Recognizing a charged helical surface with an antibody Fv

A surface rich in glutamate, aspartate and lysine is comfortable in water. A binder that covers it must replace that water with well-placed polar partners and find what nonpolar contact it can. This is the problem posed by a largely helical site on an acyl-ACP thioesterase N-terminal hotdog domain-containing protein from Flavobacteriia. All structures here are computed, and the effect of each change is inferred from those predictions without any measurement.

Target: MFEKKIRVQQSDLDQLEHVNNVKYVDWVQDIALEHWNKKAPLEMQEKWVWVMTKHCIEYRKASFLGNTISVKTYLESSNGAMATRIVEFYNESDNKASVTSTTSWCLLDASTFKPKRIPEDVSAVFIE

Starting Fv: VH: EVQLQQSGAELVKAGASVKLSCPASGLDLTNYSVHWVKQRPEQGLEWIGRIFFDTGKTKFDPKFQGKATITADTSSNTAYLQLSSLTSEDTAVYYCARTSAGAFEYWGQGTTLTVSS VL: DIQMTQSSSSFSVSLGDRVTITCKATEDINDHLAWYQQKPGSAPRLLISGASKLQTGVPSRFSGSGSGKDYTLSITSLQTEDVATYYCQQVLGLFTTFGGGTKLEIK

This is the structural model for those sequences.
Amino acid sequence: MFEKKIRVQQSDLDQLEHVNNVKYVDWVQDIALEHWNKKAPLEMQEKWVWVMTKHCIEYRKASFLGNTISVKTYLESSNGAMATRIVEFYNESDNKASVTSTTSWCLLDASTFKPKRIPEDVSAVFIE
Amino acid sequence: EVQLQQSGAELVKAGASVKLSCPASGLDLTNYSVHWVKQRPEQGLEWIGRIFFDTGKTKFDPKFQGKATITADTSSNTAYLQLSSLTSEDTAVYYCARTSAGAFEYWGQGTTLTVSS
Amino acid sequence: DIQMTQSSSSFSVSLGDRVTITCKATEDINDHLAWYQQKPGSAPRLLISGASKLQTGVPSRFSGSGSGKDYTLSITSLQTEDVATYYCQQVLGLFTTFGGGTKLEIK
Repeated sequence: MFEKKIRVQQSDLDQLEHVNNVKYVDWVQDIALEHWNKKAPLEMQEKWVWVMTKHCIEYRKASFLGNTISVKTYLESSNGAMATRIVEFYNESDNKASVTSTTSWCLLDASTFKPKRIPEDVSAVFIE
Repeated sequence: EVQLQQSGAELVKAGASVKLSCPASGLDLTNYSVHWVKQRPEQGLEWIGRIFFDTGKTKFDPKFQGKATITADTSSNTAYLQLSSLTSEDTAVYYCARTSAGAFEYWGQGTTLTVSS
Repeated sequence: DIQMTQSSSSFSVSLGDRVTITCKATEDINDHLAWYQQKPGSAPRLLISGASKLQTGVPSRFSGSGSGKDYTLSITSLQTEDVATYYCQQVLGLFTTFGGGTKLEIK
């Protein structure tokens, strides 16, 4: 489990004064990379790169200027070269996620750009 | 039983070159890096560099740039360390190691190199 | 680059002692730290990875702790076989580096 908090700013809003749906897409990519960059040794970051191949996102409840959003992320599963990541957005102290994201990521060798089966020590980086 | 069976001790004249081998047995190197570490008599551990076994990409501590060359032979499951222009400062034990999650989990037994004048 | 300092090069110890070995990094290494044991004539042995994760087959009297720049290896109830030199290593930076080592000696 990897977490951070985001405070909604004016620049995050759409014309309806809600957090822009596109902004959540940016935040999903940001926290996924932060998780990898924080937990993986530099050698792994030099050897491996992750490419997103699918993004499913569900918008259940709007968030507004000045709200604090707790963002939580983890790997749900992996198989072969593919991993499934969950990102959940909780507004203030809500017990249910306002936005939920499921992303599929492919592990590539950074120098050849070919898919490679996820080694055990790479998947272990995401487990605390 | 040692999964990284390093080559035997070497006695080499100053100015020459030497190539040390690190064949693996029962240990997958393909998706991992192999690292080389120097230890002078009664001294600490010095990291030399590493190679990504499958691609051949290397990285070295600046102190060993131009001194050390690291190569891999995927067909024989072996990594190599070559040291050039040997001096008495190169007299040491040389270890190879394979990483697991960045840490050196598997170590060879070491190869003693003695450089004679 | 990130340098690792082990402030004590040696400790005089007695069997059964609690021993604490320290390691300090020049930058925050975010728990990317390993501890190794080395006996004379042998290769180093990995004891702890990720600052606190005890490796398989390592006795439970060994433990690692710390965060940021400051890390420790603790041995509770020192045994004869624990007399060795101990090294820390950071695995976060551009180049991996080892501490200078801490040798345990029997009084």

Numbering runs sequentially along each chain. Binder residues carry VH or VL, and unprefixed residues belong to the target. In the starting model, VH S33, VH H35 and VH T99 hydrogen-bond to E43, while VH R50 and VH K59 form salt bridges with E46. The light chain covers the stretch from K38 to L42. Each variant is made from, and compared with, the incumbent, the best design so far.

The first variant combines VH Y32I, VH D54N and VH T55R. The tyrosine rests against D121, the aspartate pairs with K47 and K116 while lying near the like-charged D109, and the threonine grazes K47, D109 and S111. Predicted affinity falls sharply, and no reliable pose emerges. Removing an acid and adding a base near these lysines may be costly, but the changes cannot be judged separately.

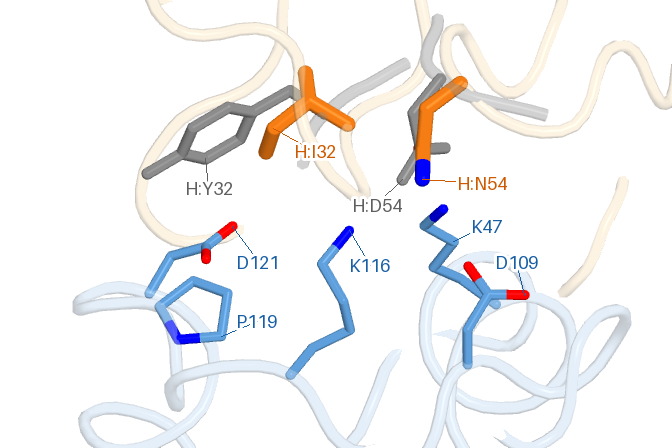
VH Y32I and VH D54N, laid onto the earlier pose near K47, D109, K116 and D121, with old side chains gray, new ones orange and target residues blue. Here and below, any dashes link polar atoms that lie close in one sampled model; some don't hold up in repeat predictions, and the text doesn't count them.

The next variant carries VH N31M, VL H32L and VL L92W. The asparagine touches W48 and hydrogen-bonds to K116. The histidine bonds to the K38 backbone and lies against K39 and P41, and the leucine just reaches L42. Predicted affinity rises, and this becomes the incumbent. VH M31 now contacts W48 and P119, VL L32 keeps P41, and VL W92 settles against L42 with a backbone-to-backbone hydrogen bond. Better nonpolar contact seems to outweigh the lost polar links, which include those from VH D54 to K116 and from VL N30 to K38.

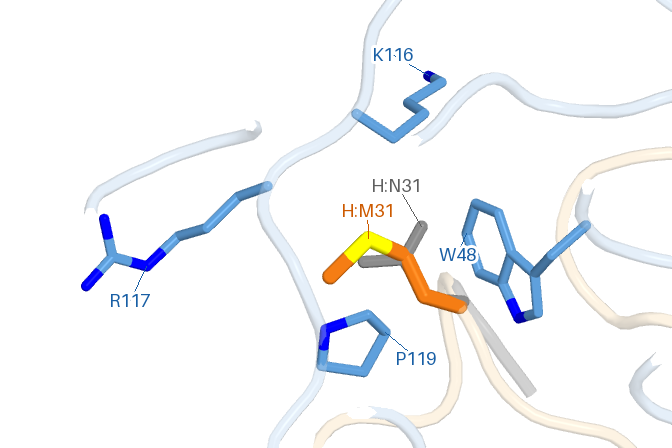
VH N31M beside W48, K116, R117 and P119.

VH T55Q, VL L32P and VL L94F then replace a peripheral threonine near K47 and the leucines covering P41 and L42. The result is a steep fall in predicted affinity, with no dependable pose. Proline may distort CDR-L1, or phenylalanine may crowd L42.

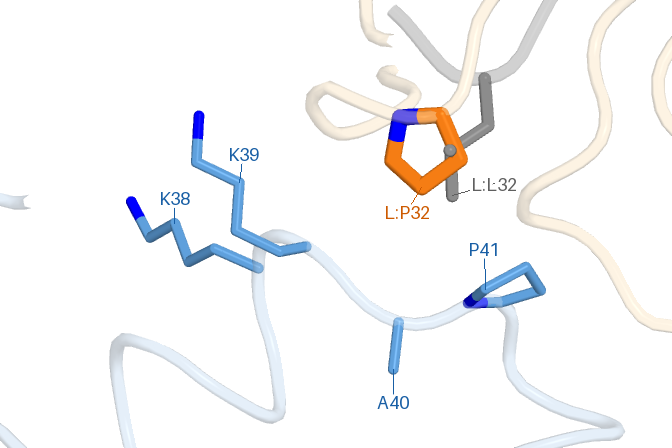
VL L32P near K38, K39, A40 and P41.

VH S100Y alters a CDR-H3 serine that only brushes D121. Predicted affinity rises, and the tyrosine is carried forward. Its ring lies along E120, D121 and A124. The likely advantage is a broad face that covers helical surface beyond the serine's reach, with a hydroxyl suited to polar surroundings.

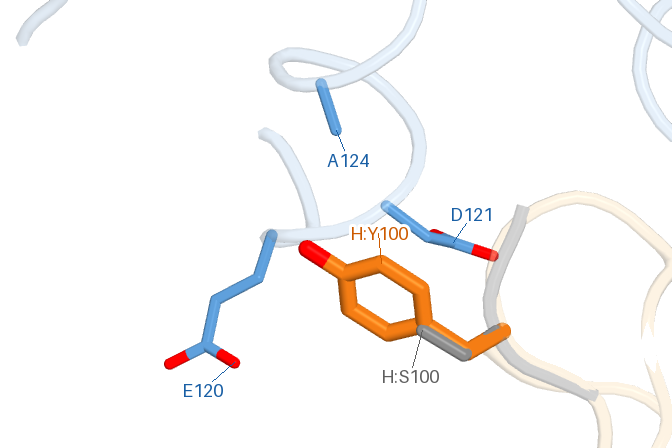
VH S100Y beside E120, D121 and A124.

VH F52D puts an acid in place of the CDR-H2 ring lying against E43 and K47. Here predicted affinity falls. The aspartate pairs with K47, but VH D54 loses its own bridge to that lysine, and the links from VH H35 to E43 and from VH R50 to E46 disappear. The new salt bridge apparently just replaces an old one, at the cost of the ring's packing and the nearby polar network.

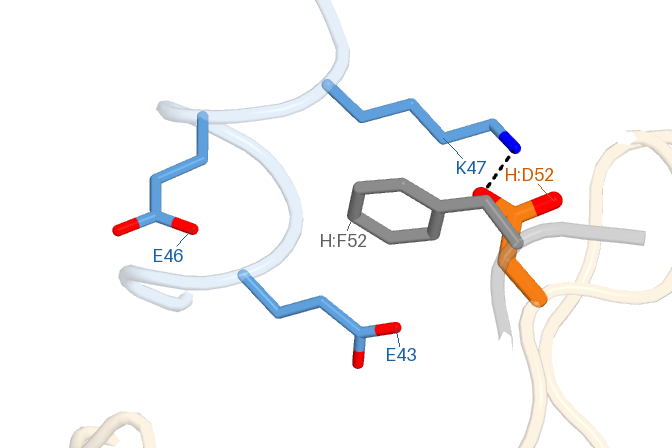
VH F52D among E43, E46 and K47.

VH M31N restores the original residue where methionine now touches W48, R117 and P119. Predicted affinity is essentially unchanged, and the incumbent stays. Asparagine keeps W48 and regains its hydrogen bond to K116, and VH D54 again pairs with that lysine. Polar and nonpolar solutions seem equivalent here, which suggests that the earlier gain owed more to the two VL changes.

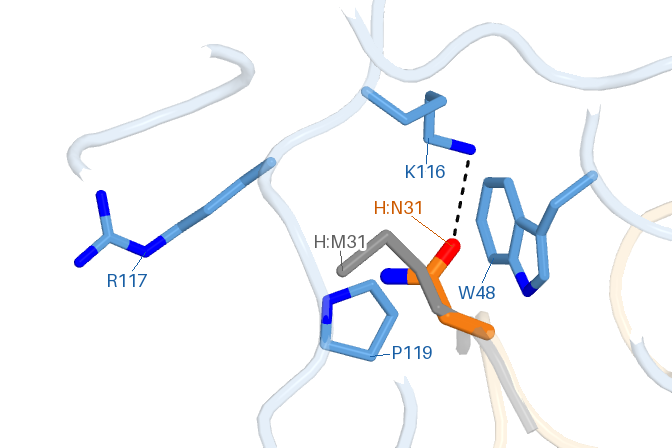
VH M31N beside W48, K116, R117 and P119.

VH M31D, together with VL L32H, replaces the same methionine and the leucine on P41. The pair lowers predicted affinity. The aspartate bridges to K116 and the histidine bonds to the K39 backbone, while VH Y100 loses A124. The added polar contacts may not repay the cost of stripping water from these groups, though either change could be responsible.

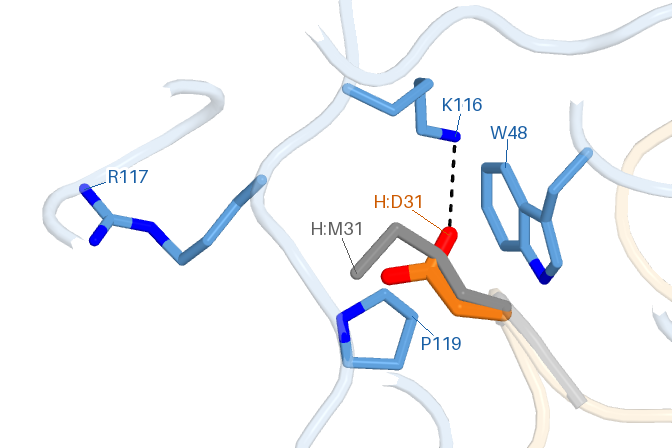
VH M31D beside W48, K116, R117 and P119.

VH S33T, VH R50L and VH Y100A act on the serine bonded to E43, the arginine now bridging E43 and E46, and the ring along E120, D121 and A124. Predicted affinity drops far below the incumbent's, and the complex cannot be modelled with confidence. Losing both a countercharge and a broad contact is a plausible cause.

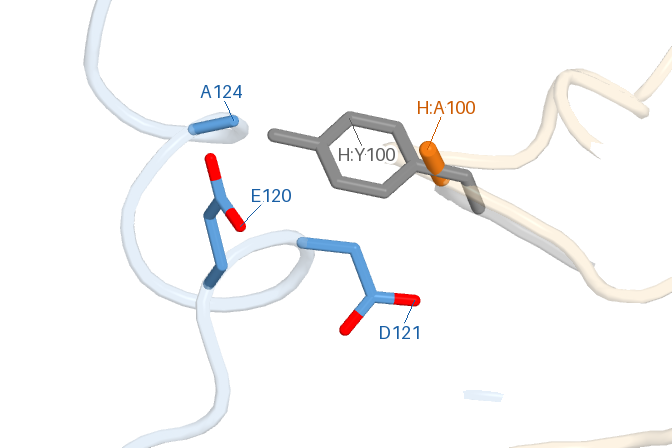
VH Y100A near E120, D121 and A124.

Another variant joins VH F52Y, at the ring against E43 and K47, with VL K53Y and VL V91T, whose original residues skim E128 and P41 respectively. There is a large fall in predicted affinity. VL Y53 gains contact and a backbone hydrogen bond with E128, and VL T91 remains marginal, but VH Y52 retains only K47. VH S33 and VH H35 release E43, and VH R50 releases E46. New links, including one from VH K59 to E43, appear not to compensate for this rearranged center.

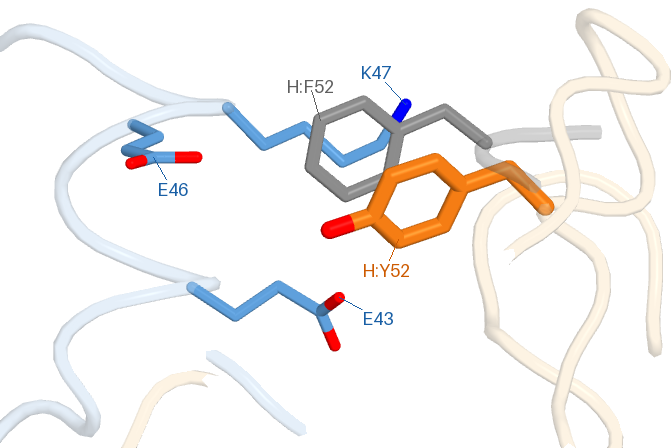
VH F52Y among E43, E46 and K47.

VH S33W, made alone, replaces the small CDR-H1 hydrogen-bond partner of E43. Predicted affinity falls heavily, leaving no credible pose. An indole probably cannot fit where the hydroxyl meets the glutamate.

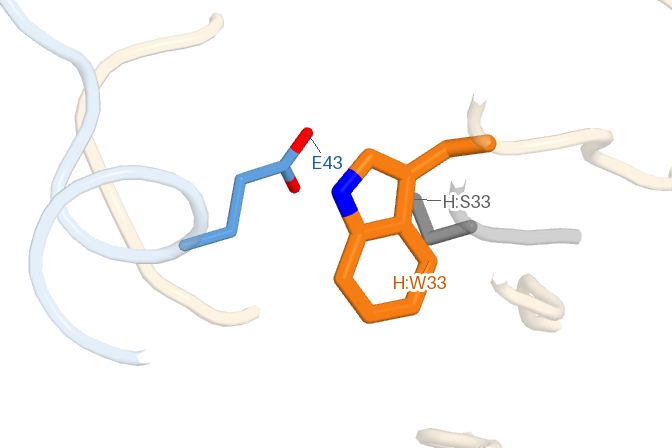
VH S33W near E43.

VH Y100K and VL N30R introduce bases in place of the ring along E120, D121 and A124 and an asparagine at the fringe of K38. Predicted affinity falls. The lysine forms a salt bridge with E120 but gives up D121 and A124, and the arginine hardly engages K38. An exposed ion pair is probably worth less than the ring's coverage, although the arginine may share the blame.

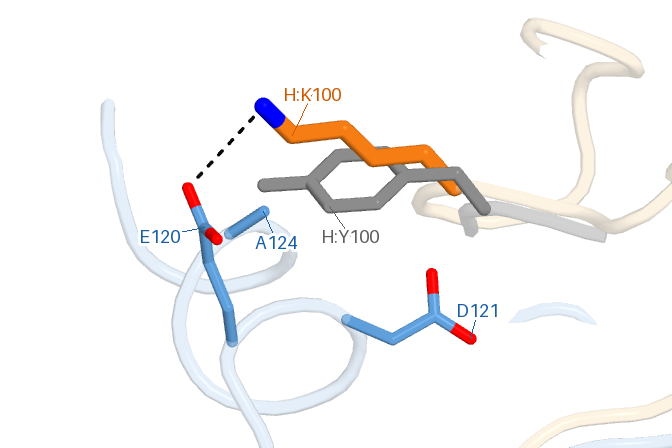
VH Y100K beside E120, D121 and A124.

VH Y100L changes that ring again, accompanied by VL G93P and VL L94P, where glycine grazes L42 and leucine leans on it. A severe fall in predicted affinity follows, without a trustworthy pose. Consecutive prolines could reshape CDR-L3, so the variant says little about leucine itself.

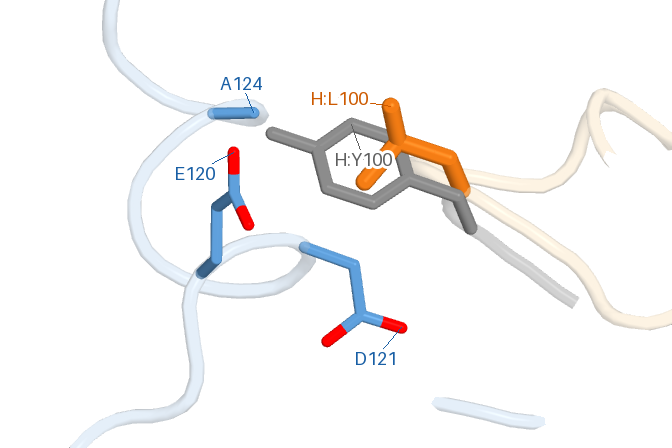
VH Y100L near E120, D121 and A124.

VH Y100P tests the tyrosine's contact with E120, D121 and A124 in isolation. Predicted affinity falls steeply. Proline keeps only a glancing contact with D121. The original serine also made little contact, so the size of the loss may additionally reflect a constrained CDR-H3 backbone.

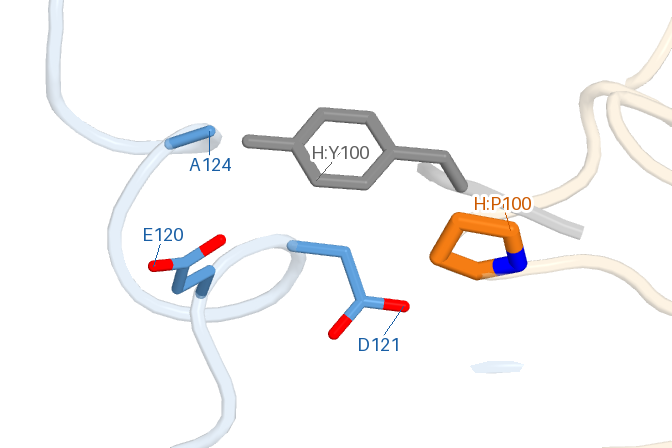
VH Y100P beside E120, D121 and A124.

VH Y32F, VH R50E and VH Y100L together alter the tyrosine on P119 and D121, the arginine paired with E43 and E46, and the ring along the helix from E120 to A124. Predicted affinity is much lower, and no convincing pose is found. The charge reversal is the natural suspect because it aims an acid at two glutamates, but it is not tested alone.

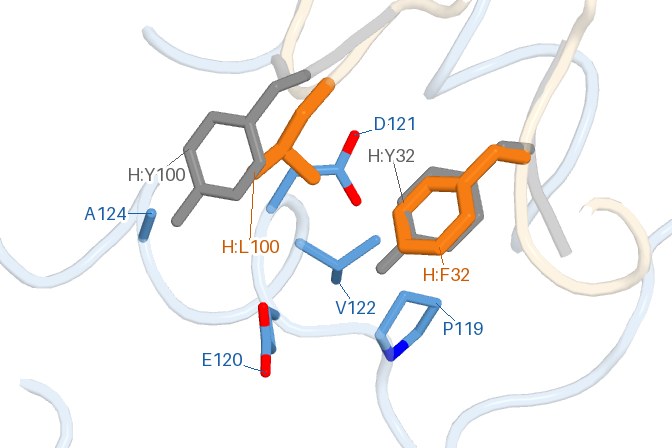
VH Y100L and VH Y32F, laid onto the earlier pose near P119, E120, D121 and A124.

VH Y32F recurs with VH S33I and VL L32F, at residues that contact P119 and D121, bond to E43, and cover P41, respectively. This combination brings a large fall in predicted affinity. VH F32 keeps P119 but loses D121, VH I33 presses against E43 and K47, and VL F32 spreads over K39, A40 and P41. Covering the E43 carboxylate while removing its hydroxyl partner may cost more than the added packing returns.

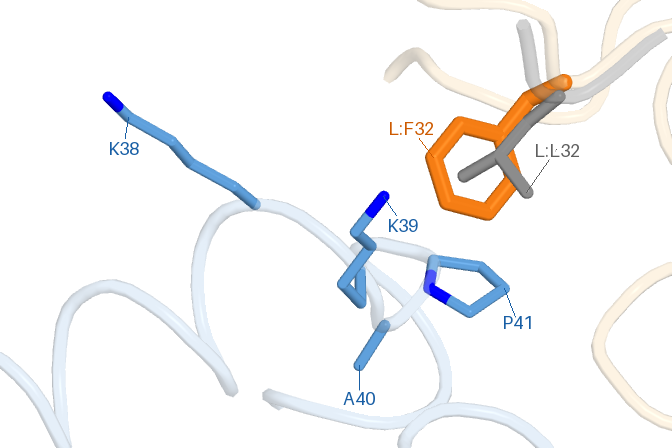
VL L32F beside K38, K39, A40 and P41.

VH G102L adds a side chain where a CDR-H3 glycine only just meets P41. Predicted affinity falls markedly. Leucine reaches P41, A124 and V125, but VH Y100 loses its packing against D121 and A124, and VH H35 loses E43. Despite new hydrogen bonds to D121, the added bulk seems to displace a better arrangement of the loop.

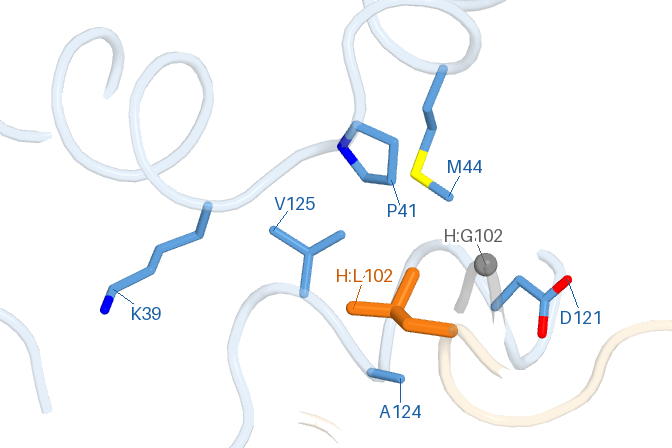
VH G102L, with the old binder laid onto the new pose, near P41, D121, A124 and V125.

VH F52W and VL N30K replace the ring against E43 and K47 and the asparagine bordering K38. Predicted affinity rises, making this the incumbent. Tryptophan keeps both of the ring's partners, the lysine scarcely contacts K38, and the bond from VH H35 to E43 is lost. The larger ring may cover the glutamate and lysine side chains more fully, but the contacts do not establish the reason or which change matters.

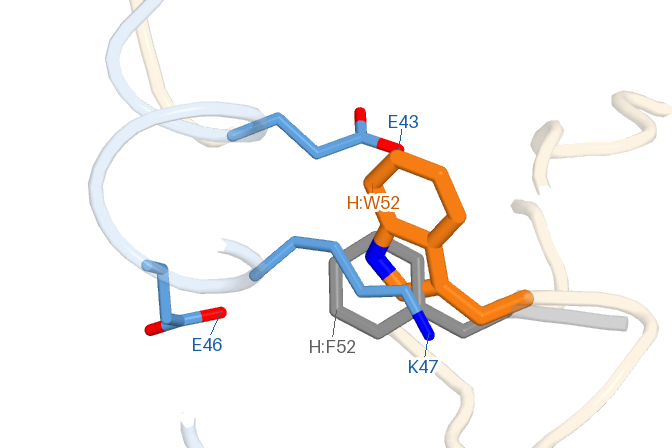
VH F52W among E43, E46 and K47.

This last incumbent is the best design overall, with a confidently modelled interface and a predicted affinity far above that of the start. It carries VH N31M, VH F52W and VH S100Y, with VL N30K, VL H32L and VL L92W.

Final Fv: VH: EVQLQQSGAELVKAGASVKLSCPASGLDLTMYSVHWVKQRPEQGLEWIGRIWFDTGKTKFDPKFQGKATITADTSSNTAYLQLSSLTSEDTAVYYCARTYAGAFEYWGQGTTLTVSS VL: DIQMTQSSSSFSVSLGDRVTITCKATEDIKDLLAWYQQKPGSAPRLLISGASKLQTGVPSRFSGSGSGKDYTLSITSLQTEDVATYYCQQVWGLFTTFGGGTKLEIK

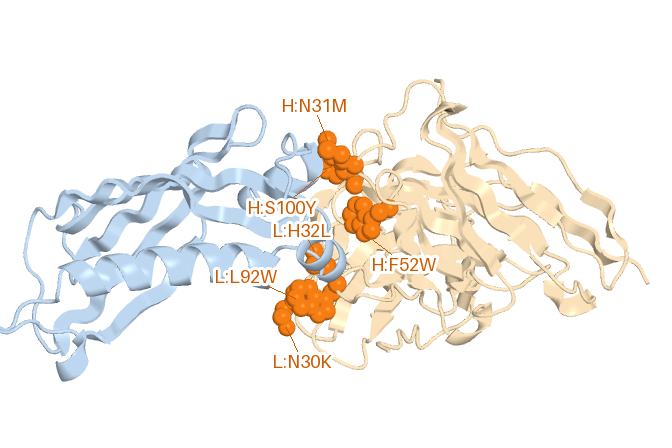
The whole final complex, with the target pale blue, the binder pale orange and side chains that differ from the start as orange spheres.

The predictions favor a polar center flanked by broad, flat contacts. E43 and E46 are best served by a small hydroxyl at VH 33 and bases at VH 50 and VH 59, and K47 by an acid at VH 54 beside tryptophan or phenylalanine at VH 52. The surface from P119 to A124 suits tyrosines at VH 32 and VH 100, with the backbone of VH A101 bonded to D121. Leucines at VL 32 and VL 94 and tryptophan at VL 92 cover P41 and L42, though none is tested alone. VH 31 accepts methionine or asparagine.

The predictions disfavor bulk at VH 33 or VH 102, proline at VH 100, and trading an aromatic contact for a salt bridge. Variants that remove VH R50 or put prolines into the VL contact loops also fare badly, although always alongside other changes. On this surface, a new contact appears to help only when the main existing ones survive.